The starting design is a 124-residue nanobody modelled against a ubiquitin-like domain-containing protein from Papaver.

Target sequence: MSGNPGEATEHAGFISLKIKSNDGIEVFFWTKRNIKLLKLMIAYCDRKELDINTIVFLMDGTAIKAEQTPDELQLEDGDEIDAFEQQI

Starting nanobody sequence: QVQLVESGGGLVQAGGSLRLSCAASERTISKYIMGWFRQAPGKEREFVAAIDPGGVSTDYADSVKGRFTISRDNNKNTISLQMNSLKPEDTAVYYCAAVKDDVIERSGGNLDHWGQGTQVTVSS

A model of the two together, with the target as the first chain:
Amino acid sequence: MSGNPGEATEHAGFISLKIKSNDGIEVFFWTKRNIKLLKLMIAYCDRKELDINTIVFLMDGTAIKAEQTPDELQLEDGDEIDAFEQQI
Amino acid sequence: QVQLVESGGGLVQAGGSLRLSCAASERTISKYIMGWFRQAPGKEREFVAAIDPGGVSTDYADSVKGRFTISRDNNKNTISLQMNSLKPEDTAVYYCAAVKDDVIERSGGNLDHWGQGTQVTVSS
């Protein structure tokens, strides 16, 4: 008999996330908590016709890595990710 | 290849209800995120509701929360949208849509399969 309810469930729910550029364009996603954020980054860049290699994604000022997941970053429903083009 | 066909649209007075249905012509849709979108004349297509492959998680546009309910029946290869307390601003062509992915863009940009739409008209 287990006292660990979380063992029977993964955090497989869906959350809504917003990716927002400094140009004011927002893209809303509904996504699993356990996907690699690379999927959101690709979808955002495809939607915006941007080169993913020129875009930095930030959560609260900290760069997000493509291999991280919403669960690893403890993202909550309605959280925002900032996207901006690297300056060169 | 998945073909989607909507049904159940029609004319209804404000405060009324309609139930839309969407049937997939083949393939199990059990691995697809499914959704409903709508487009009123002169406006962009907008998100209404989405449901995960397992039918456990749902998402709704704020304008329809509490009034609309999305559901799916994977055995019948269908999804449905129960629309209650209808308002004239709900008037639109309603589209069923699907993607085989772990994410949906709520603007509809990553959806691979779209139905032809069913007209819903809500009169005052």

Residues are numbered sequentially along each chain, not by an antibody scheme. Every structure and binding outcome here is a prediction, with no measured affinity behind it.

The nanobody's CDR3 runs along a target strand, with I104 and R106 making backbone hydrogen bonds to the target's W30 and F28. Its V103 rests between that strand and a helix, while D101 and D102 form salt bridges with the target's K39, and E105 with its R47. From CDR1 and CDR2, I33, A50, D52, S57 and D59 cover an aromatic patch formed by the target's F14 and W30. This design is the initial parent sequence, meaning the best so far, against which each candidate is compared.

The first candidate, E105->D in CDR3, ranks about the same as the parent sequence. The shorter acid keeps the salt bridge to the target's R47 and still lies against F29, but gives up packing on V27 and R47. The charge may matter more than the reach. The mutation is not kept.

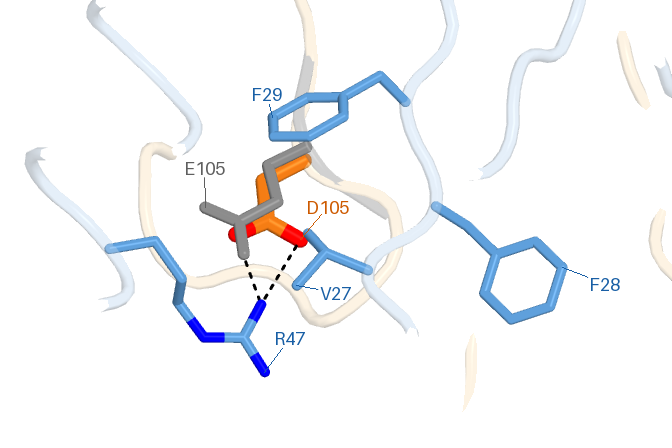
E105->D near the target's V27, F28, F29 and R47, with the old side chain gray, the new one orange and target residues blue. In every panel, a dashed line is a polar contact in that particular model; the text follows the consensus of the predictions, so the two can differ.

With I104->N in CDR3, predicted affinity is lower. Isoleucine packs on the target's W30 and hydrogen-bonds to its backbone, whereas the asparagine variant cannot be placed reliably. A polar amide is probably a poor partner for the indole ring, and the parent sequence stays.

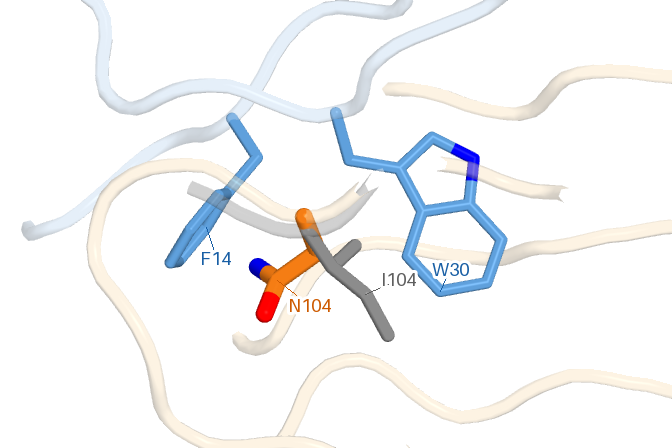
I104->N with the target's F14 and W30.

V103->L, also in CDR3, brings a large predicted gain. Valine touches the target's F29, T31 and L40; leucine keeps these and extends to I35, K39 and A43. The longer hydrophobic side chain appears to fill the space between strand and helix more completely. Elsewhere, the nanobody's P53 meets the target's F14, and D102 adds a salt bridge to K32. This candidate becomes the parent sequence.

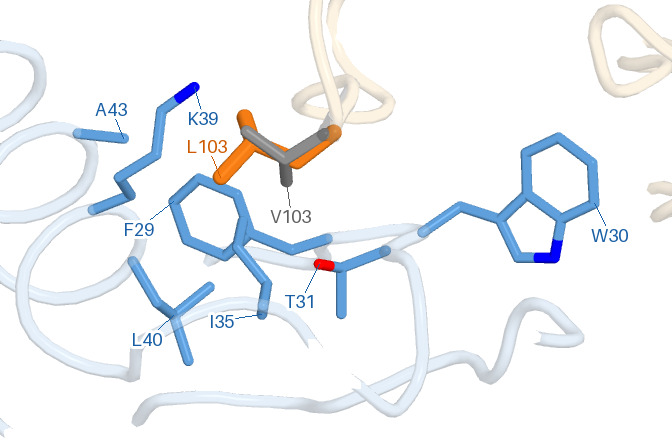
V103->L among the target's F29, W30, T31, I35, K39, L40 and A43.

On this new background, E105->D leaves the ranking essentially unchanged. Aspartate holds the salt bridge to the target's R47 but no longer reaches V27. The nanobody's S107 gains a hydrogen bond to R47, while D102 loses one to T31. Glutamate is retained.

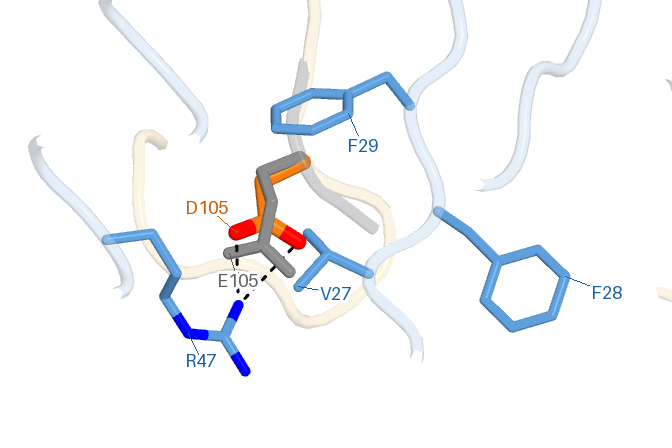
E105->D beside the target's V27, F28, F29 and R47.

The combination of I33->F in CDR1, I51->P in CDR2 and D102->A in CDR3 ranks far worse. Phenylalanine still touches the target's F14 and W30, and proline loses only a glancing contact with W30. Alanine keeps the backbone hydrogen bonds but forfeits the salt bridges to the target's K32 and K39 and the packing on I35. The pose shifts, and the nanobody's A50 loses W30 while D52 and S57 lose F14. Added bulk, a constrained backbone and lost charge could each contribute, so no single mutation can be blamed. All are discarded.

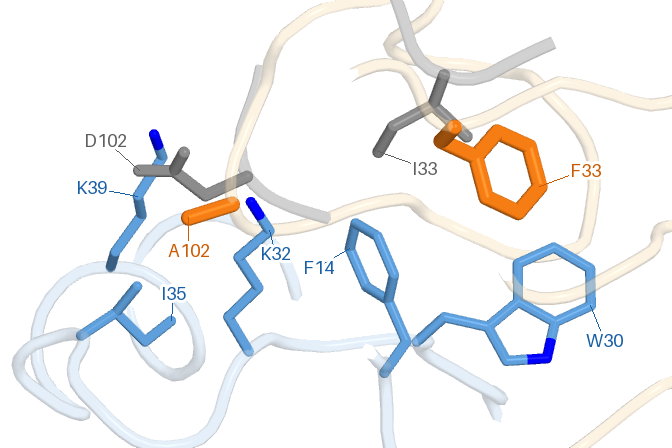
D102->A and I33->F with the target's F14, W30, K32, I35 and K39.

R106->E in CDR3 underperforms badly in silico and is dropped. Arginine lies against the target's F28 and pairs with its backbone; with glutamate, no dependable pose emerges. An aromatic ring generally suits a long cationic side chain better than a carboxylate, which may explain the result.

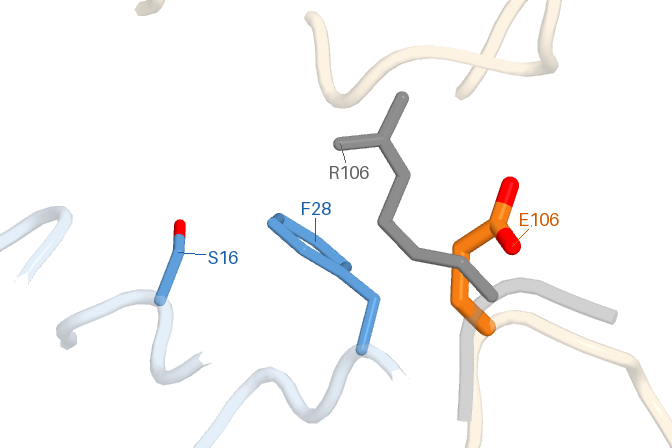
R106->E near the target's S16 and F28.

V56->I in CDR2 makes no appreciable difference to predicted affinity. Neither side chain has a lasting contact with the target, so the extra carbon has little to act on. The parent sequence is unchanged.

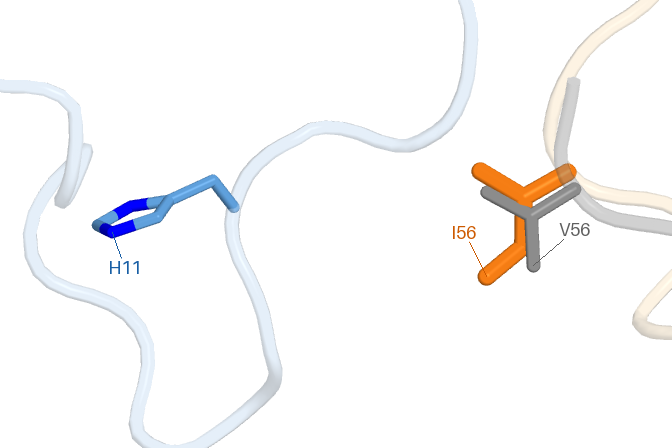
V56->I with the target's H11.

Together, the CDR3 mutations K100->S, I104->L and E105->D rank level with the parent sequence. Position 100 makes no stable contact either way. Leucine keeps the backbone hydrogen bond to the target's W30 but not the packing. Aspartate keeps its R47 salt bridge while shedding packing on V27 and R47, and the nanobody's S107 gains a hydrogen bond to R47. None of the mutations is adopted here.

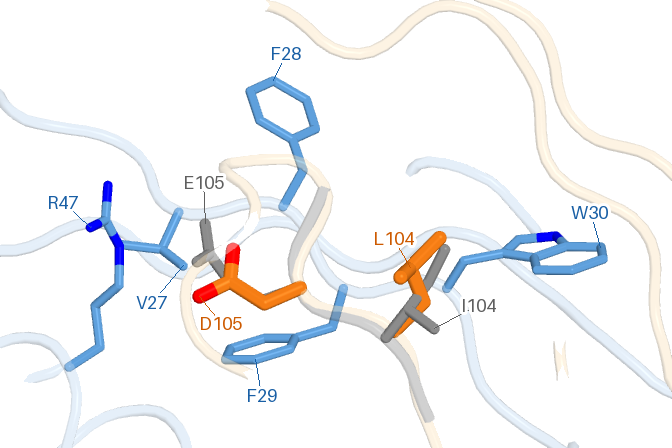
E105->D and I104->L along the target's V27, F28, F29, W30 and R47.

I104->L alone ranks better and gives the new parent sequence. The contacts do not explain why: the backbone hydrogen bond to the target's W30 persists, but packing on that ring is lost, as is the packing of the nanobody's E105 on V27 and R47. A mutation's effect can evidently be masked when it arrives with others.

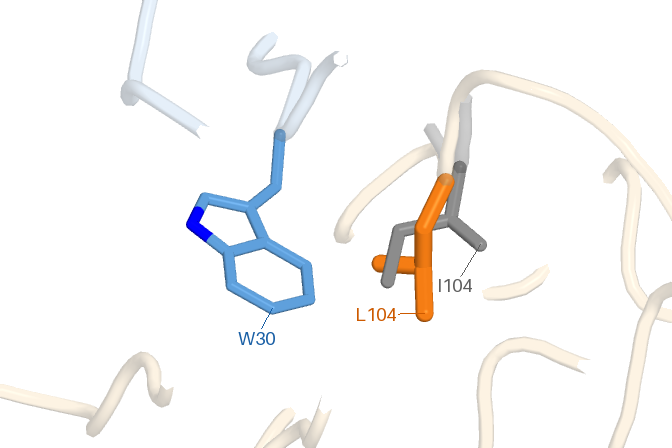
I104->L beside the target's W30.

Combining S57->F and D59->I in CDR2 with D102->S in CDR3 produces a predicted loss. Phenylalanine spreads onto the target's A12 and G13 but gives up serine's hydrogen bond to the F14 backbone. Isoleucine stays on W30 without aspartate's hydrogen bond to S16. Serine at 102 keeps the backbone bonds but loses the salt bridges and packing around K32, I35 and K39. The added hydrophobic surface seems not to repay these losses, though the mutations cannot be judged separately. The parent sequence stands.

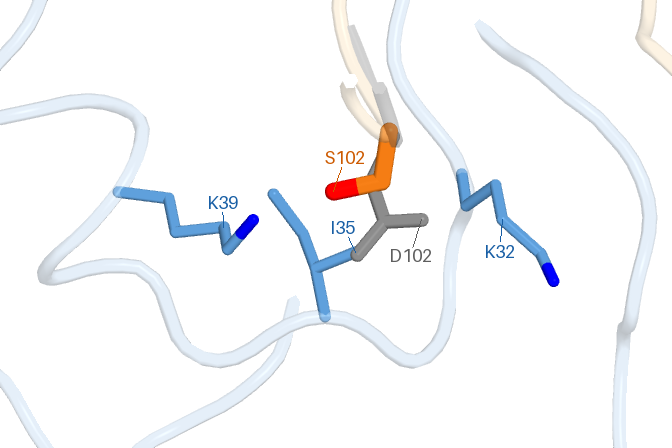
D102->S with the target's K32, I35 and K39.

For K31->S in CDR1, predicted affinity holds steady. Neither lysine nor serine engages the target consistently, so this charge appears dispensable. The mutation is not carried forward.

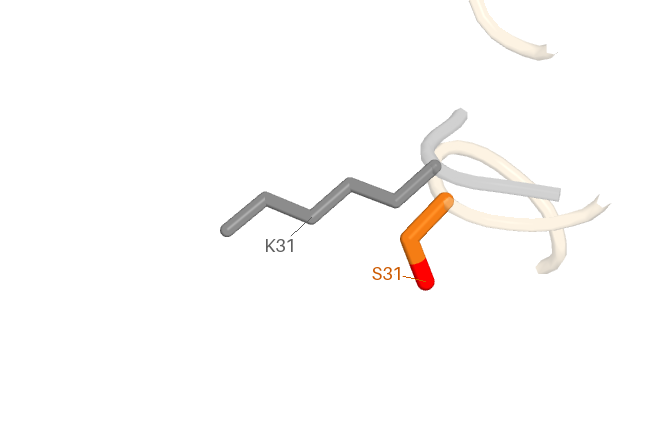
K31->S, with no target residue close enough to be drawn.

A candidate carrying D59->Y in CDR2 with V99->L and E105->D in CDR3 outperforms the parent sequence in silico. Tyrosine trades the hydrogen bond to the target's S16 for packing on both S16 and W30, while position 99 remains without a steady contact. Aspartate keeps the R47 salt bridge and also packs on that arginine. The nanobody's L104 now rests on W30 and S107 hydrogen-bonds to R47, though D102 loses I35. Since E105->D was neutral alone on earlier backgrounds, the tyrosine is a plausible contributor, but its effect is not isolated. All three mutations enter the parent sequence.

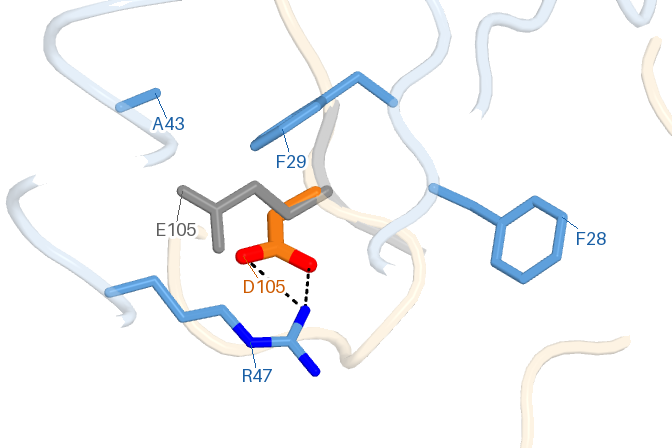
E105->D near the target's F28, F29, A43 and R47.

I51->V in CDR2 neither raises nor lowers the ranking noticeably. Both side chains only graze the target's W30, so removing a carbon changes little at the interface. Isoleucine stays.

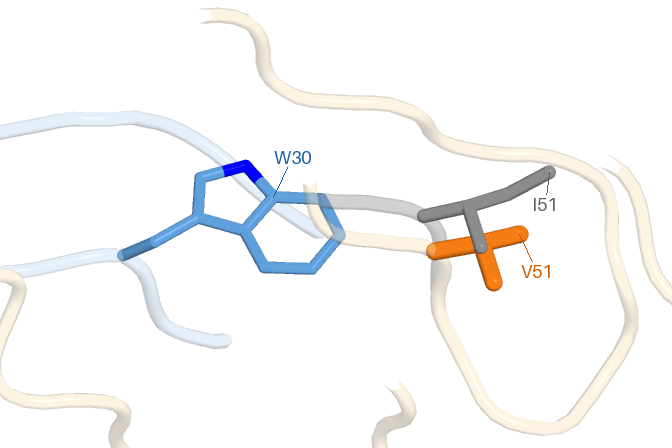
I51->V with the target's W30.

S57->Y in CDR2 is roughly neutral in silico. Tyrosine keeps serine's packing on the target's F14 and W30 and adds G13. There appears to be room for a ring here but little reward, and serine remains.

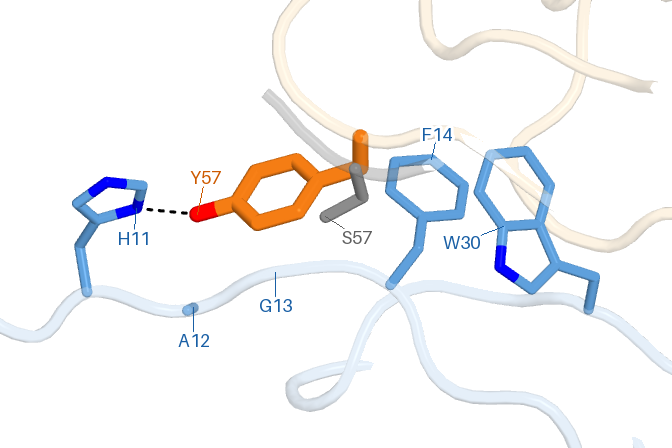
S57->Y beside the target's H11, A12, G13, F14 and W30.

With I33->Y in CDR1, predicted affinity is much lower. Isoleucine sits on the target's F14 and W30, whereas tyrosine leaves both and hydrogen-bonds to K32. The pose shifts, bringing the nanobody's framework residues F37 and F47 onto the target and breaking the contacts of A50 with W30 and of D52 and S57 with F14. The earlier candidate containing I33->F also shifted, suggesting that a ring is too bulky here. The parent sequence is retained.

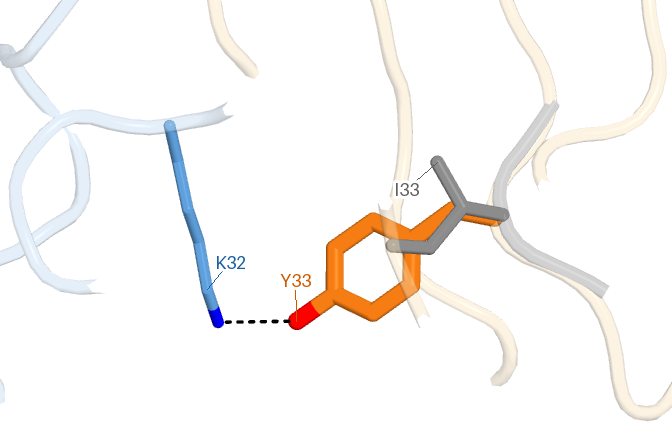
I33->Y and the target's K32, with the old nanobody laid onto the new pose.

D52->R in CDR2 causes a large predicted loss and is set aside. Aspartate packs against the target's F14, but the arginine variant has no reliable placement. A long, positive side chain may crowd this spot or be repelled by the target's nearby K32.

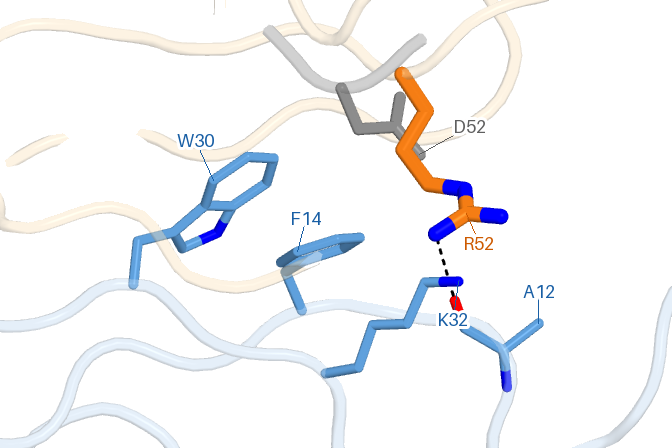
D52->R with the target's A12, F14, W30 and K32.

L103->Y in CDR3 ranks on a par with the parent sequence. Tyrosine keeps leucine's contacts with the target's F29, T31, I35, K39 and L40 and also reaches A43. The nanobody's D102 regains I35 and its K32 salt bridge, while D105 loses packing on R47. The site seems to accept a ring without gaining from size beyond leucine, which is kept.

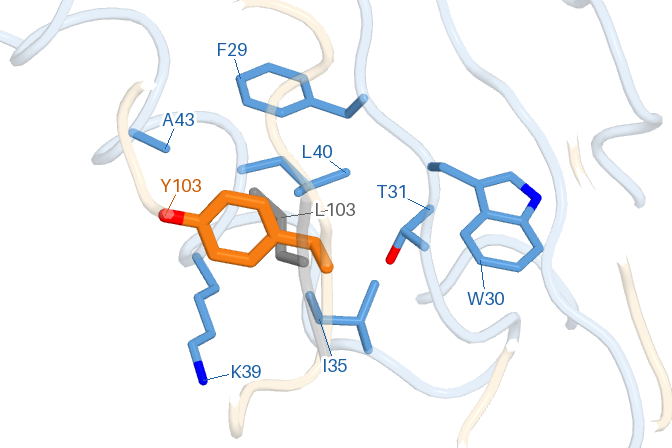
L103->Y among the target's F29, W30, T31, I35, K39, L40 and A43.

The best design overall carries D59->Y, V99->L, V103->L, I104->L and E105->D. It ranks far better than the starting nanobody, and its interface is predicted with confidence.

Final nanobody sequence: QVQLVESGGGLVQAGGSLRLSCAASERTISKYIMGWFRQAPGKEREFVAAIDPGGVSTYYADSVKGRFTISRDNNKNTISLQMNSLKPEDTAVYYCAALKDDLLDRSGGNLDHWGQGTQVTVSS

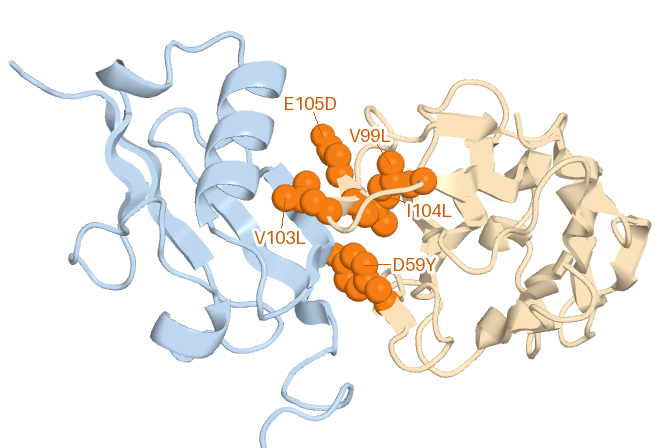
The whole final complex, with the target pale blue, the nanobody pale orange and the side chains that differ from the start as orange spheres.

Against this target, the predictions favor a CDR3 that pairs its backbone with the strand from F28 to T31 and fills the hollow beside the helix. Nanobody position 103 does best with a largely hydrophobic side chain bigger than valine, and leucine is enough. Position 104 prefers leucine beside the target's W30, and 106 prefers arginine to glutamate against F28. Acids at 101 and 102 meet the target's K39, although neither was mutated alone, and either acid at 105 serves R47.

Over the target's F14 and W30, the predictions favor isoleucine at nanobody position 33 and aspartate at 52, with tyrosine at 59 supported only as part of a combination. The substitutions tried alone at 31, 51, 56 and 57 offer little. They argue against a ring at 33, charge reversal at 52 or 106 and asparagine at 104, and suggest caution about removing the acid at 102.